The starting design is a 64-residue minibinder modelled against the heme oxygenase HutZ from Chloroflexota, with two helices and the loop that follows them lying on the target's surface. Nothing here has been measured: the structures and the verdicts on binding are all computed predictions.

Target sequence: MDAQSQQTLDQMIRTQRVASLGTLRDGAPFVSMTLFAAAADFSAFYILASRLAQHTQDLARDARVSLMIAETDANVADPQQLARVSMRCEIAVVPREANEYANARALYLTKFPQAEFLFGLGDFSLYRITPRAARFVAGFAKAFDLSANDLRQASKPAR

Starting binder: SREERAREAARLIEEIIDLVQNDPSISAEDKAQARVLFEEAMLSPGHPVSLLRRALRILERGRR

Computed backbone of the complex, before any changes:
Amino acid sequence: MDAQSQQTLDQMIRTQRVASLGTLRDGAPFVSMTLFAAAADFSAFYILASRLAQHTQDLARDARVSLMIAETDANVADPQQLARVSMRCEIAVVPREANEYANARALYLTKFPQAEFLFGLGDFSLYRITPRAARFVAGFAKAFDLSANDLRQASKPAR
Amino acid sequence: SREERAREAARLIEEIIDLVQNDPSISAEDKAQARVLFEEAMLSPGHPVSLLRRALRILERGRR
């Protein structure tokens, strides 16, 4: 993947606040919106979700999820030029006792500081979304099939 | 203040969750309406108290 496309992917993942989350309900797809925060190396994407939310009920029954992050459409001339990445993932709860929890919480709160009180509510849980493969479209006629390792490489600064 | 809004949001969230999950007198339709407003509030980084108050009013009205 060329350096410009890598920079587009990196900036999109770091700057966008909302993603489309795909879950399975009895084998049928459901799509919802969620806030998310990416680990610095793109190895994980964290969401904070209430048990009340529909997608939380779905992911508890089937851990296979998808996550799509896209540029905001601000009346662009051709929607095909909007950058987007669609990831096939697995999701799991991050238990409060896990070594990962403190760092994931801090990462999430750096992006969404007003969410701090939600971590004190017993109904909310932090979830790790782990990408296994992705399809990235950087713009017109620029599409890439990425492995999880390719995503991690895209997070690294160029030398 | 930001701290006051967070305390109020937390109170509202806990009450909404309790009513949706535990109060059988509230109709499924009213619970679904409140859930929509709750989910909208969760998408906003500020978790707006106005949406949460509106969700709670739907649930409390439906307890009759």
């Amino acid at each position: 993947m060329d350096a410009q496309s890598q920079q587009t992917l990196d900036q999109m993942i770091r700057t966008q606040r909302v993603a489309s989350l795909g879950t399975l309900r009895d084998g049928a797809p459901f799509v919802s919106m969620t806030l998310f925060a990416a680990a610095a190396d793109f190895s994980a994407f964290y969401i904070l979700a209430s048990r009340l939310a529909q997608h939380t009920q779905d992911l508890a029954r089937d851990a296979r999820v998808s996550l799509m992050i896209a540029e905001t459409d601000a009346n662009v001339a051709d929607p095909q030029q909007l950058a987007r990445v669609s990831m096939r993932c697995e999701i799991a709860v991050v238990p409060r006792e896990a070594n990962e929890y403190a760092n994931a919480r801090a990462l999430y709160l750096t992006k969404f500081p007003q969410a701090e009180f939600l971590f004190g509510l017993g109904d909310f849980s932090l979830y790790r979304i782990t990408p296994r493969a992705a399809r990235f479209v950087a713009g017109f006629a620029k599409a890439f099939d990425l492995s999880a390792n390719d995503l991690r490489q895209a997070s690294k600064p160029a030398r | 203040s930001r701290e006051e809004r967070a305390r109020e949001a937390a109170r509202l969230i806990e009450e909404i969750i309790d009513l949706v999950q535990n109060d059988p007198s509230i109709s499924a339709e009213d619970k679904a309406q409140a859930r929509v407003l709750f989910e909208e509030a969760m998408l906003s980084p500020g978790h707006p108290v106005s949406l949460l108050r509106r969700a709670l009013r739907i649930l409390e009205r439906g307890r009759r």

On the binder's first helix, Ala6, Ala9 and Ala10 gather around target Phe117, while Ile13 reaches target Phe117, Leu121 and Phe124. Binder Glu14, Ile17 and Val20 continue the line, meeting target Leu121, Asp123 and Leu52 respectively. On the second helix, Arg35, Phe38 and Glu39 cover the target's stretch from Ser50 to Gln54, Met42 rests on target Phe124, and Leu43 sits against target Met33 and Thr34. The binder's loop adds Pro45, Gly46 and His47, facing the target between Phe112 and Leu118.

Each step mutates the parent, meaning the best design so far, and is compared with it. Mutations carry forward only when they strengthen predicted binding.

The first step is A9W, and predicted binding is much weaker. In the parent, the methyl group of Ala9 lies against target Phe117. Tryptophan puts a large double ring in its place, and the binder can no longer be positioned reliably. The helix probably runs too close to the target here to accommodate it.

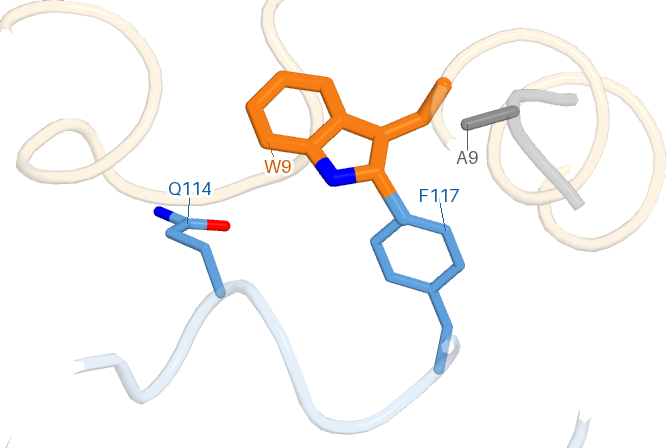
A9W beside target Gln114 and Phe117, with the old side chain in gray, the new one in orange and target residues in blue. Each close-up shows one of several predicted models, with close polar atoms joined by dashes; the discussion ignores those that don't recur across predictions.

A10V, one position along, gives weaker predicted binding. Valine keeps alanine's contact with target Phe117 and also reaches Leu121. However, binder Ala6 comes away from target Phe117, and the backbone of binder Gly46 loses its hydrogen bond to target Gln114. The extra bulk may shift the binder, so that a local gain costs more elsewhere.

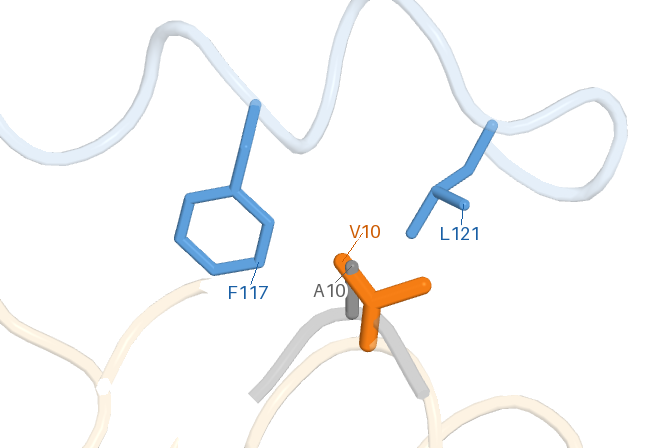
A10V with target Phe117 and Leu121.

With I13D, predicted binding is far weaker. Ile13 sits among the hydrophobic side chains of target Phe117, Leu121 and Phe124, whereas the aspartate variant has no dependable bound arrangement. Burying a carboxylate there would strip away its water without offering a polar partner, a likely reason for the loss.

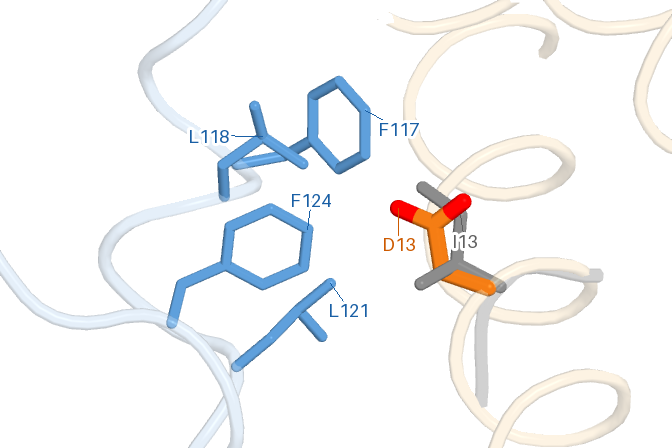
I13D laid onto the parent's pose, with target Phe117, Leu118, Leu121 and Phe124.

Q21D and H47T together leave predicted binding about the same. On the first helix, Gln21 only grazes target Arg51, and Asp21 turns this into a salt bridge. In the loop, Thr47 retains histidine's contact with target Phe117 but gives up Leu118. The effects may cancel, or both may be small, and neither mutation is kept.

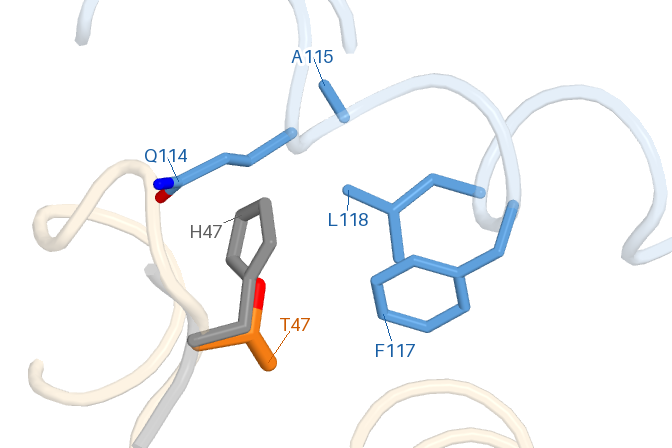
H47T with target Gln114, Ala115, Phe117 and Leu118.

The next step pairs L43F with P45S, and predicted binding becomes much weaker. The parent sets Leu43 against target Met33 and Thr34, and Pro45 against target Phe112; the variant's placement is uncertain. Phenylalanine could crowd the target's strand, and serine could loosen a loop that proline stiffens, but the pair does not separate these possibilities.

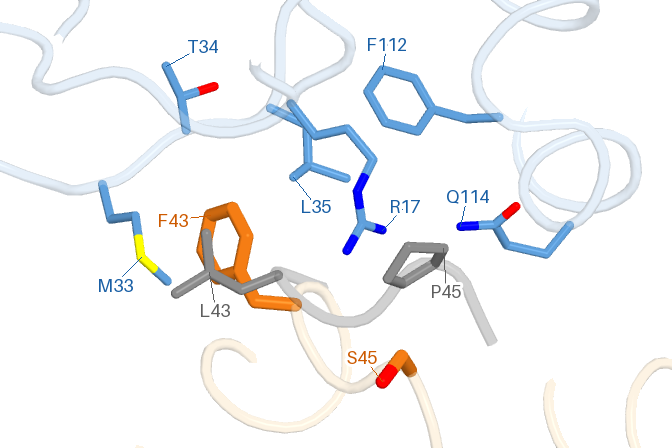
L43F and P45S with target Arg17, Met33, Thr34, Leu35, Phe112 and Gln114.

F38Y weakens predicted binding. From the second helix, the ring of Phe38 presses against target Ser50 and Leu52. Tyrosine adds just a hydroxyl, yet no trustworthy pose emerges. The tip of the ring may have little spare room, or no partner for a polar group.

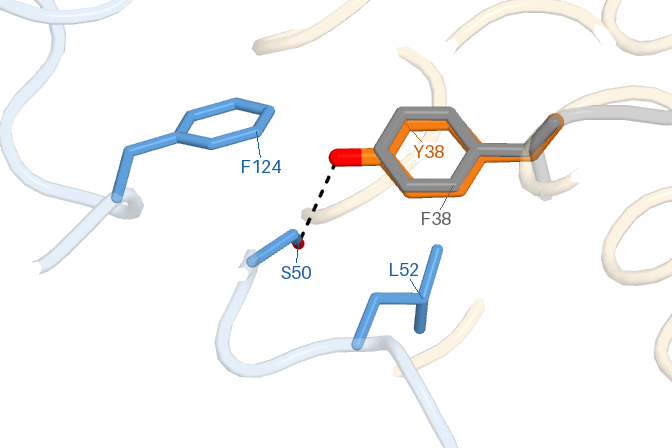
F38Y with target Ser50, Leu52 and Phe124.

Combining I13T and P45Q also makes predicted binding weaker. Threonine offers less hydrocarbon than Ile13 to target Phe117, Leu121 and Phe124, while glutamine replaces the proline ring at target Phe112 with a flexible polar chain. Either could erode hydrophobic packing, though the modelled complex is too uncertain to show new contacts.

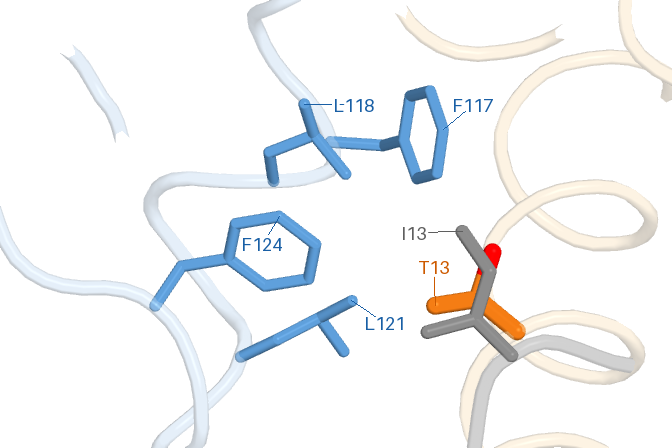
I13T with target Phe117, Leu118, Leu121 and Phe124.

For F38L, predicted binding is far weaker. Leucine is still hydrophobic, but it lacks the broad, flat face that Phe38 presents to target Ser50 and Leu52, and the variant finds no convincing pose. This suggests that the site depends on shape as well as hydrophobicity.

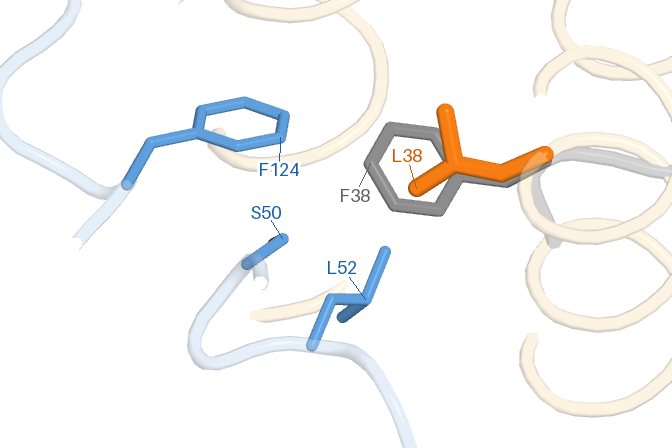
F38L superimposed on the parent's pose, with target Ser50, Leu52 and Phe124.

Q21Y and G46A come together, and predicted binding is stronger. Where Gln21 brushes only target Arg51, tyrosine makes light contact with Arg51, Leu52 and Asp123. In the loop, Ala46 rests against target Gln114, replacing glycine's backbone hydrogen bond. Binder Pro45 gains target Leu35 and Ala115, while binder His47 leaves target Phe117 and Leu118. The benefit could come from tyrosine's reach, a reseated loop or both. This double mutant becomes the parent.

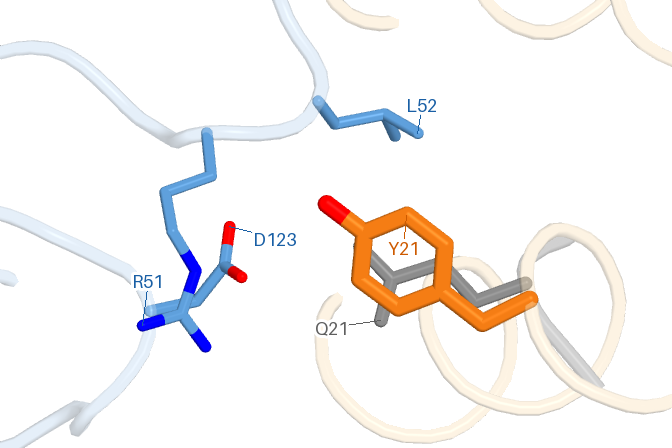
Q21Y with target Arg51, Leu52 and Asp123.

On this parent, R35S makes predicted binding much weaker. Binder Arg35 lies along target Leu52 and hydrogen-bonds to its backbone, whereas the short serine scarcely reaches it. Distant contacts disappear too: binder Ile13, Pro45 and Ala46 lose target Phe124, Ala115 and Gln114 respectively. Arginine's long chain and polar tip may therefore help orient the whole binder.

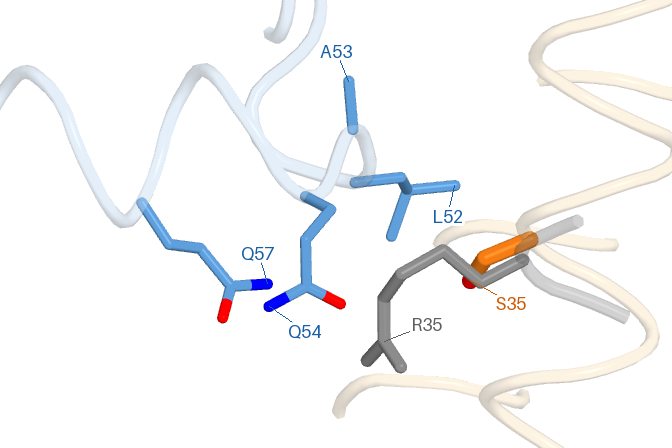
R35S with target Leu52, Ala53, Gln54 and Gln57.

A6V with P45L gives far weaker predicted binding. Val6 meets target Phe117 just as alanine does. Leu45, however, exchanges proline's packing against target Leu35, Gln114 and Ala115 for a backbone hydrogen bond to Gln114, and binder Ala46 loses its contact with that glutamine. The contacts point toward the loop, although a cost from valine cannot be excluded.

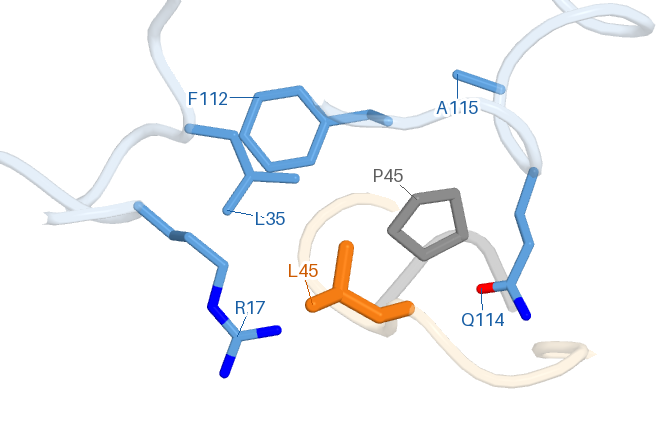
P45L with target Arg17, Leu35, Phe112, Gln114 and Ala115.

I17L, on the first helix, strengthens predicted binding. Ile17 touches target Asp123, and leucine spans both Asp123 and Leu52. One turn along, binder Tyr21 now settles against target Asp123 and hydrogen-bonds to it. Leucine is the same size as isoleucine but branches farther from the backbone, which may improve both its own fit and its neighbour's. The mutation joins Q21Y and G46A in the parent.

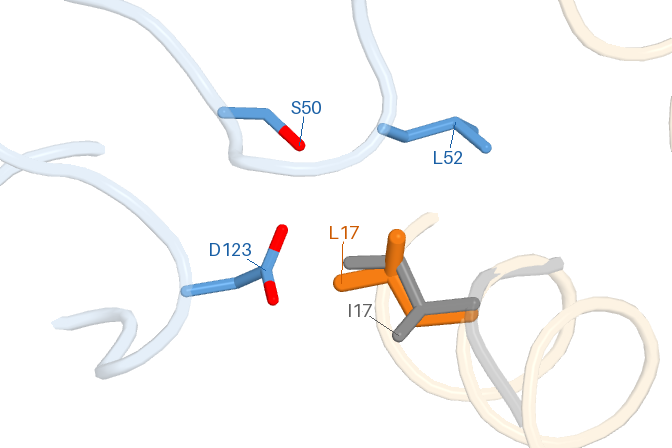
I17L with target Ser50, Leu52 and Asp123.

F38L returns in this new background, and predicted binding is again much weaker. Phe38 now contacts target Phe124 as well as Ser50 and Leu52, while the leucine variant still cannot be placed with confidence. The same result on two parents supports the inference that the ring matters.

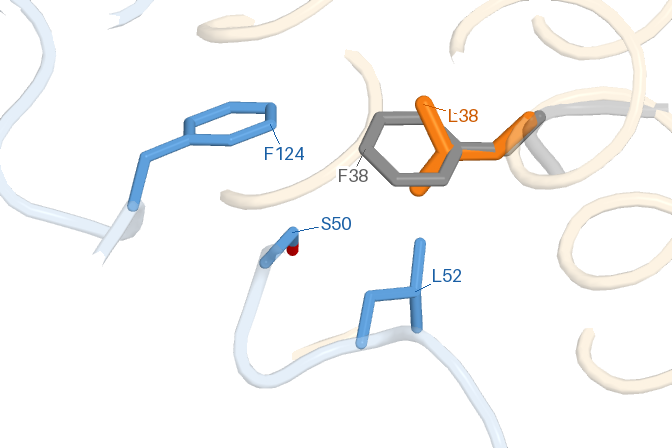
F38L overlaid on the current parent's pose, with target Ser50, Leu52 and Phe124.

After Y21A, predicted binding is far weaker. The parent's Tyr21 lies against target Arg51 and Asp123, and hydrogen-bonds to both Asp123 and the backbone of Leu52. Alanine has neither ring nor hydroxyl, and the pose becomes unreliable. This single mutation shows that tyrosine matters in the present parent, without revealing how much G46A contributes.

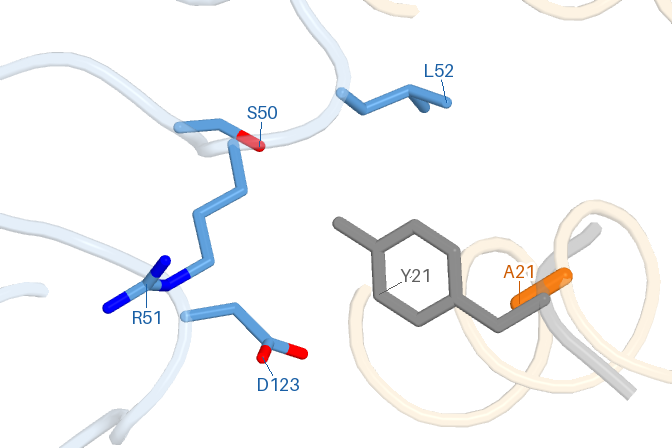
Y21A with target Ser50, Arg51, Leu52 and Asp123.

I13F leads to much weaker predicted binding. An aromatic ring might seem a natural partner for target Phe117, Leu121 and Phe124, which surround Ile13, but the variant has no well-defined placement. Taken with the aspartate and threonine variants, this suggests a hydrophobic space suited to isoleucine's size and shape.

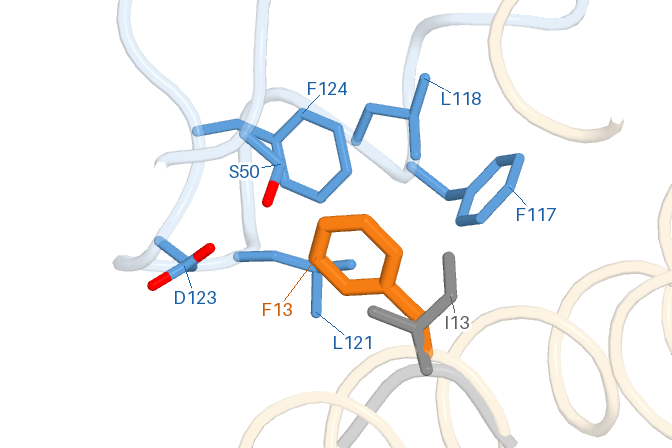
I13F laid onto the parent's pose, with target Ser50, Phe117, Leu118, Leu121, Asp123 and Phe124.

The step to F38H leaves predicted binding far weaker. Histidine preserves a flat ring where Phe38 meets target Ser50, Leu52 and Phe124, but that ring is smaller and more polar, and no credible pose results. Since tyrosine and leucine also lose ground, the site appears to prefer a side chain that is both aromatic and nonpolar.

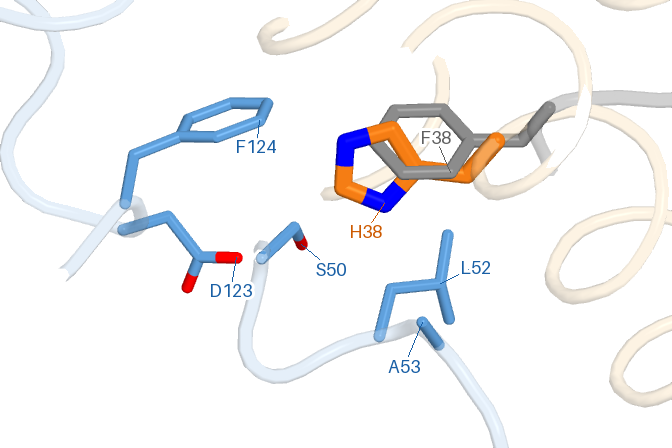
F38H superimposed on the parent's pose, with target Ser50, Leu52, Ala53, Asp123 and Phe124.

With L17N, predicted binding is much weaker. Asparagine retains leucine's contacts with target Leu52 and Asp123, and even adds a hydrogen bond to Asp123. Binder Tyr21, however, loses its hold on that aspartate and its bond to the backbone of target Leu52. It instead leans on Leu52 and bonds to the backbone of target Arg51. Asparagine may be competing for the aspartate, displacing interactions worth more than the one it adds.

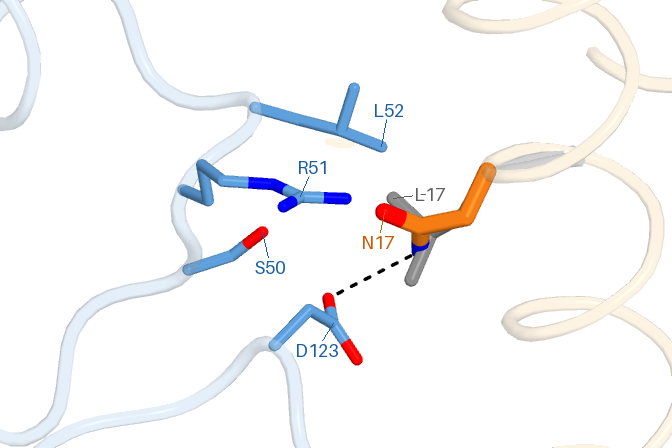
L17N with target Ser50, Arg51, Leu52 and Asp123.

L17I and P45L together produce far weaker predicted binding. Restoring isoleucine removes this position's contact with target Leu52, and binder Tyr21 loses its packing and hydrogen bond with target Asp123. Leu45 meets target Arg17 in place of Leu35, Gln114 and Ala115, while binder Ala46 parts from target Gln114. The reversal presumably undoes the earlier gain, and the disturbed loop may add to the cost.

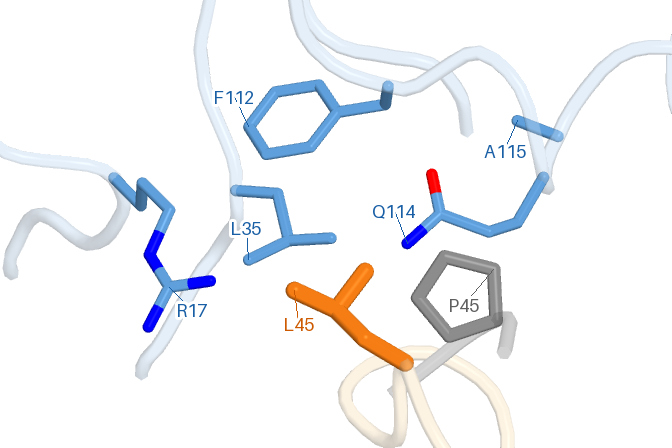
P45L alongside target Arg17, Leu35, Phe112, Gln114 and Ala115.

A10I results in weaker predicted binding. Isoleucine touches target Phe117 as alanine does, but binder Ile13 loses its own contact with that ring. As with valine here, a larger branched side chain seems to keep its place at a neighbour's expense.

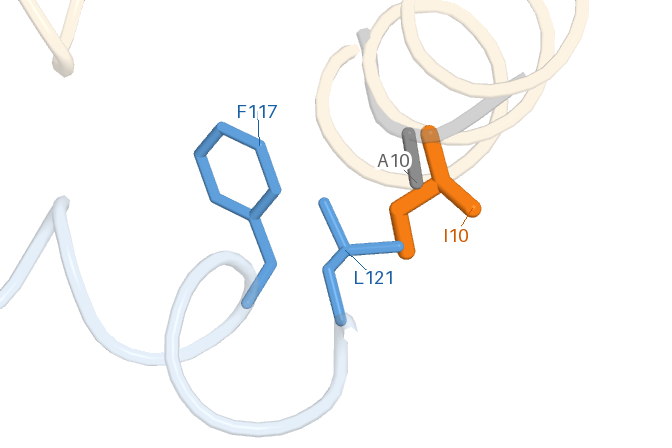
A10I with target Phe117 and Leu121.

The best design overall carries I17L, Q21Y and G46A. Its predicted binding is much stronger than that of the starting design, and its interface is modelled with confidence.

Final binder: SREERAREAARLIEEILDLVYNDPSISAEDKAQARVLFEEAMLSPAHPVSLLRRALRILERGRR

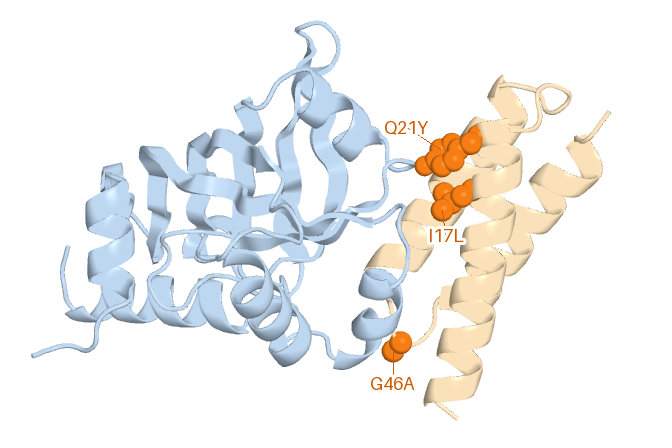
The final complex, with the target in pale blue, the binder in pale orange and the side chains changed by I17L, Q21Y and G46A as orange spheres.

Against this target, the predictions favor closely fitted hydrophobic side chains with hydrogen bonds beside them. Around target Phe117, the binder's first helix does best with small residues at positions 9 and 10, leaving Ile13 to span target Phe117, Leu121 and Phe124. Farther along, they favor leucine at binder position 17 and tyrosine at 21, which together engage target Arg51, Leu52 and Asp123 through packing and tyrosine's hydrogen bonds.

On the second helix, the predictions favor the long Arg35, which reaches the backbone of target Leu52, and the nonpolar ring of Phe38 against target Ser50, Leu52 and Phe124. Binder Leu43, Pro45 and Ala46 extend the interface across target Met33 to Leu35, Gln114 and Ala115, although their individual worth is less certain because each changes only alongside another mutation.

The changes to avoid in the binder are added bulk at 9 and 10, a charge or a large ring at 13, a polar amide at 17, shortened side chains at 21 and 35, and even close substitutes for Phe38. Replacing Pro45 also looks risky. A new contact or hydrogen bond is not enough to strengthen predicted binding, so each should be weighed against what the rest of the interface gives up.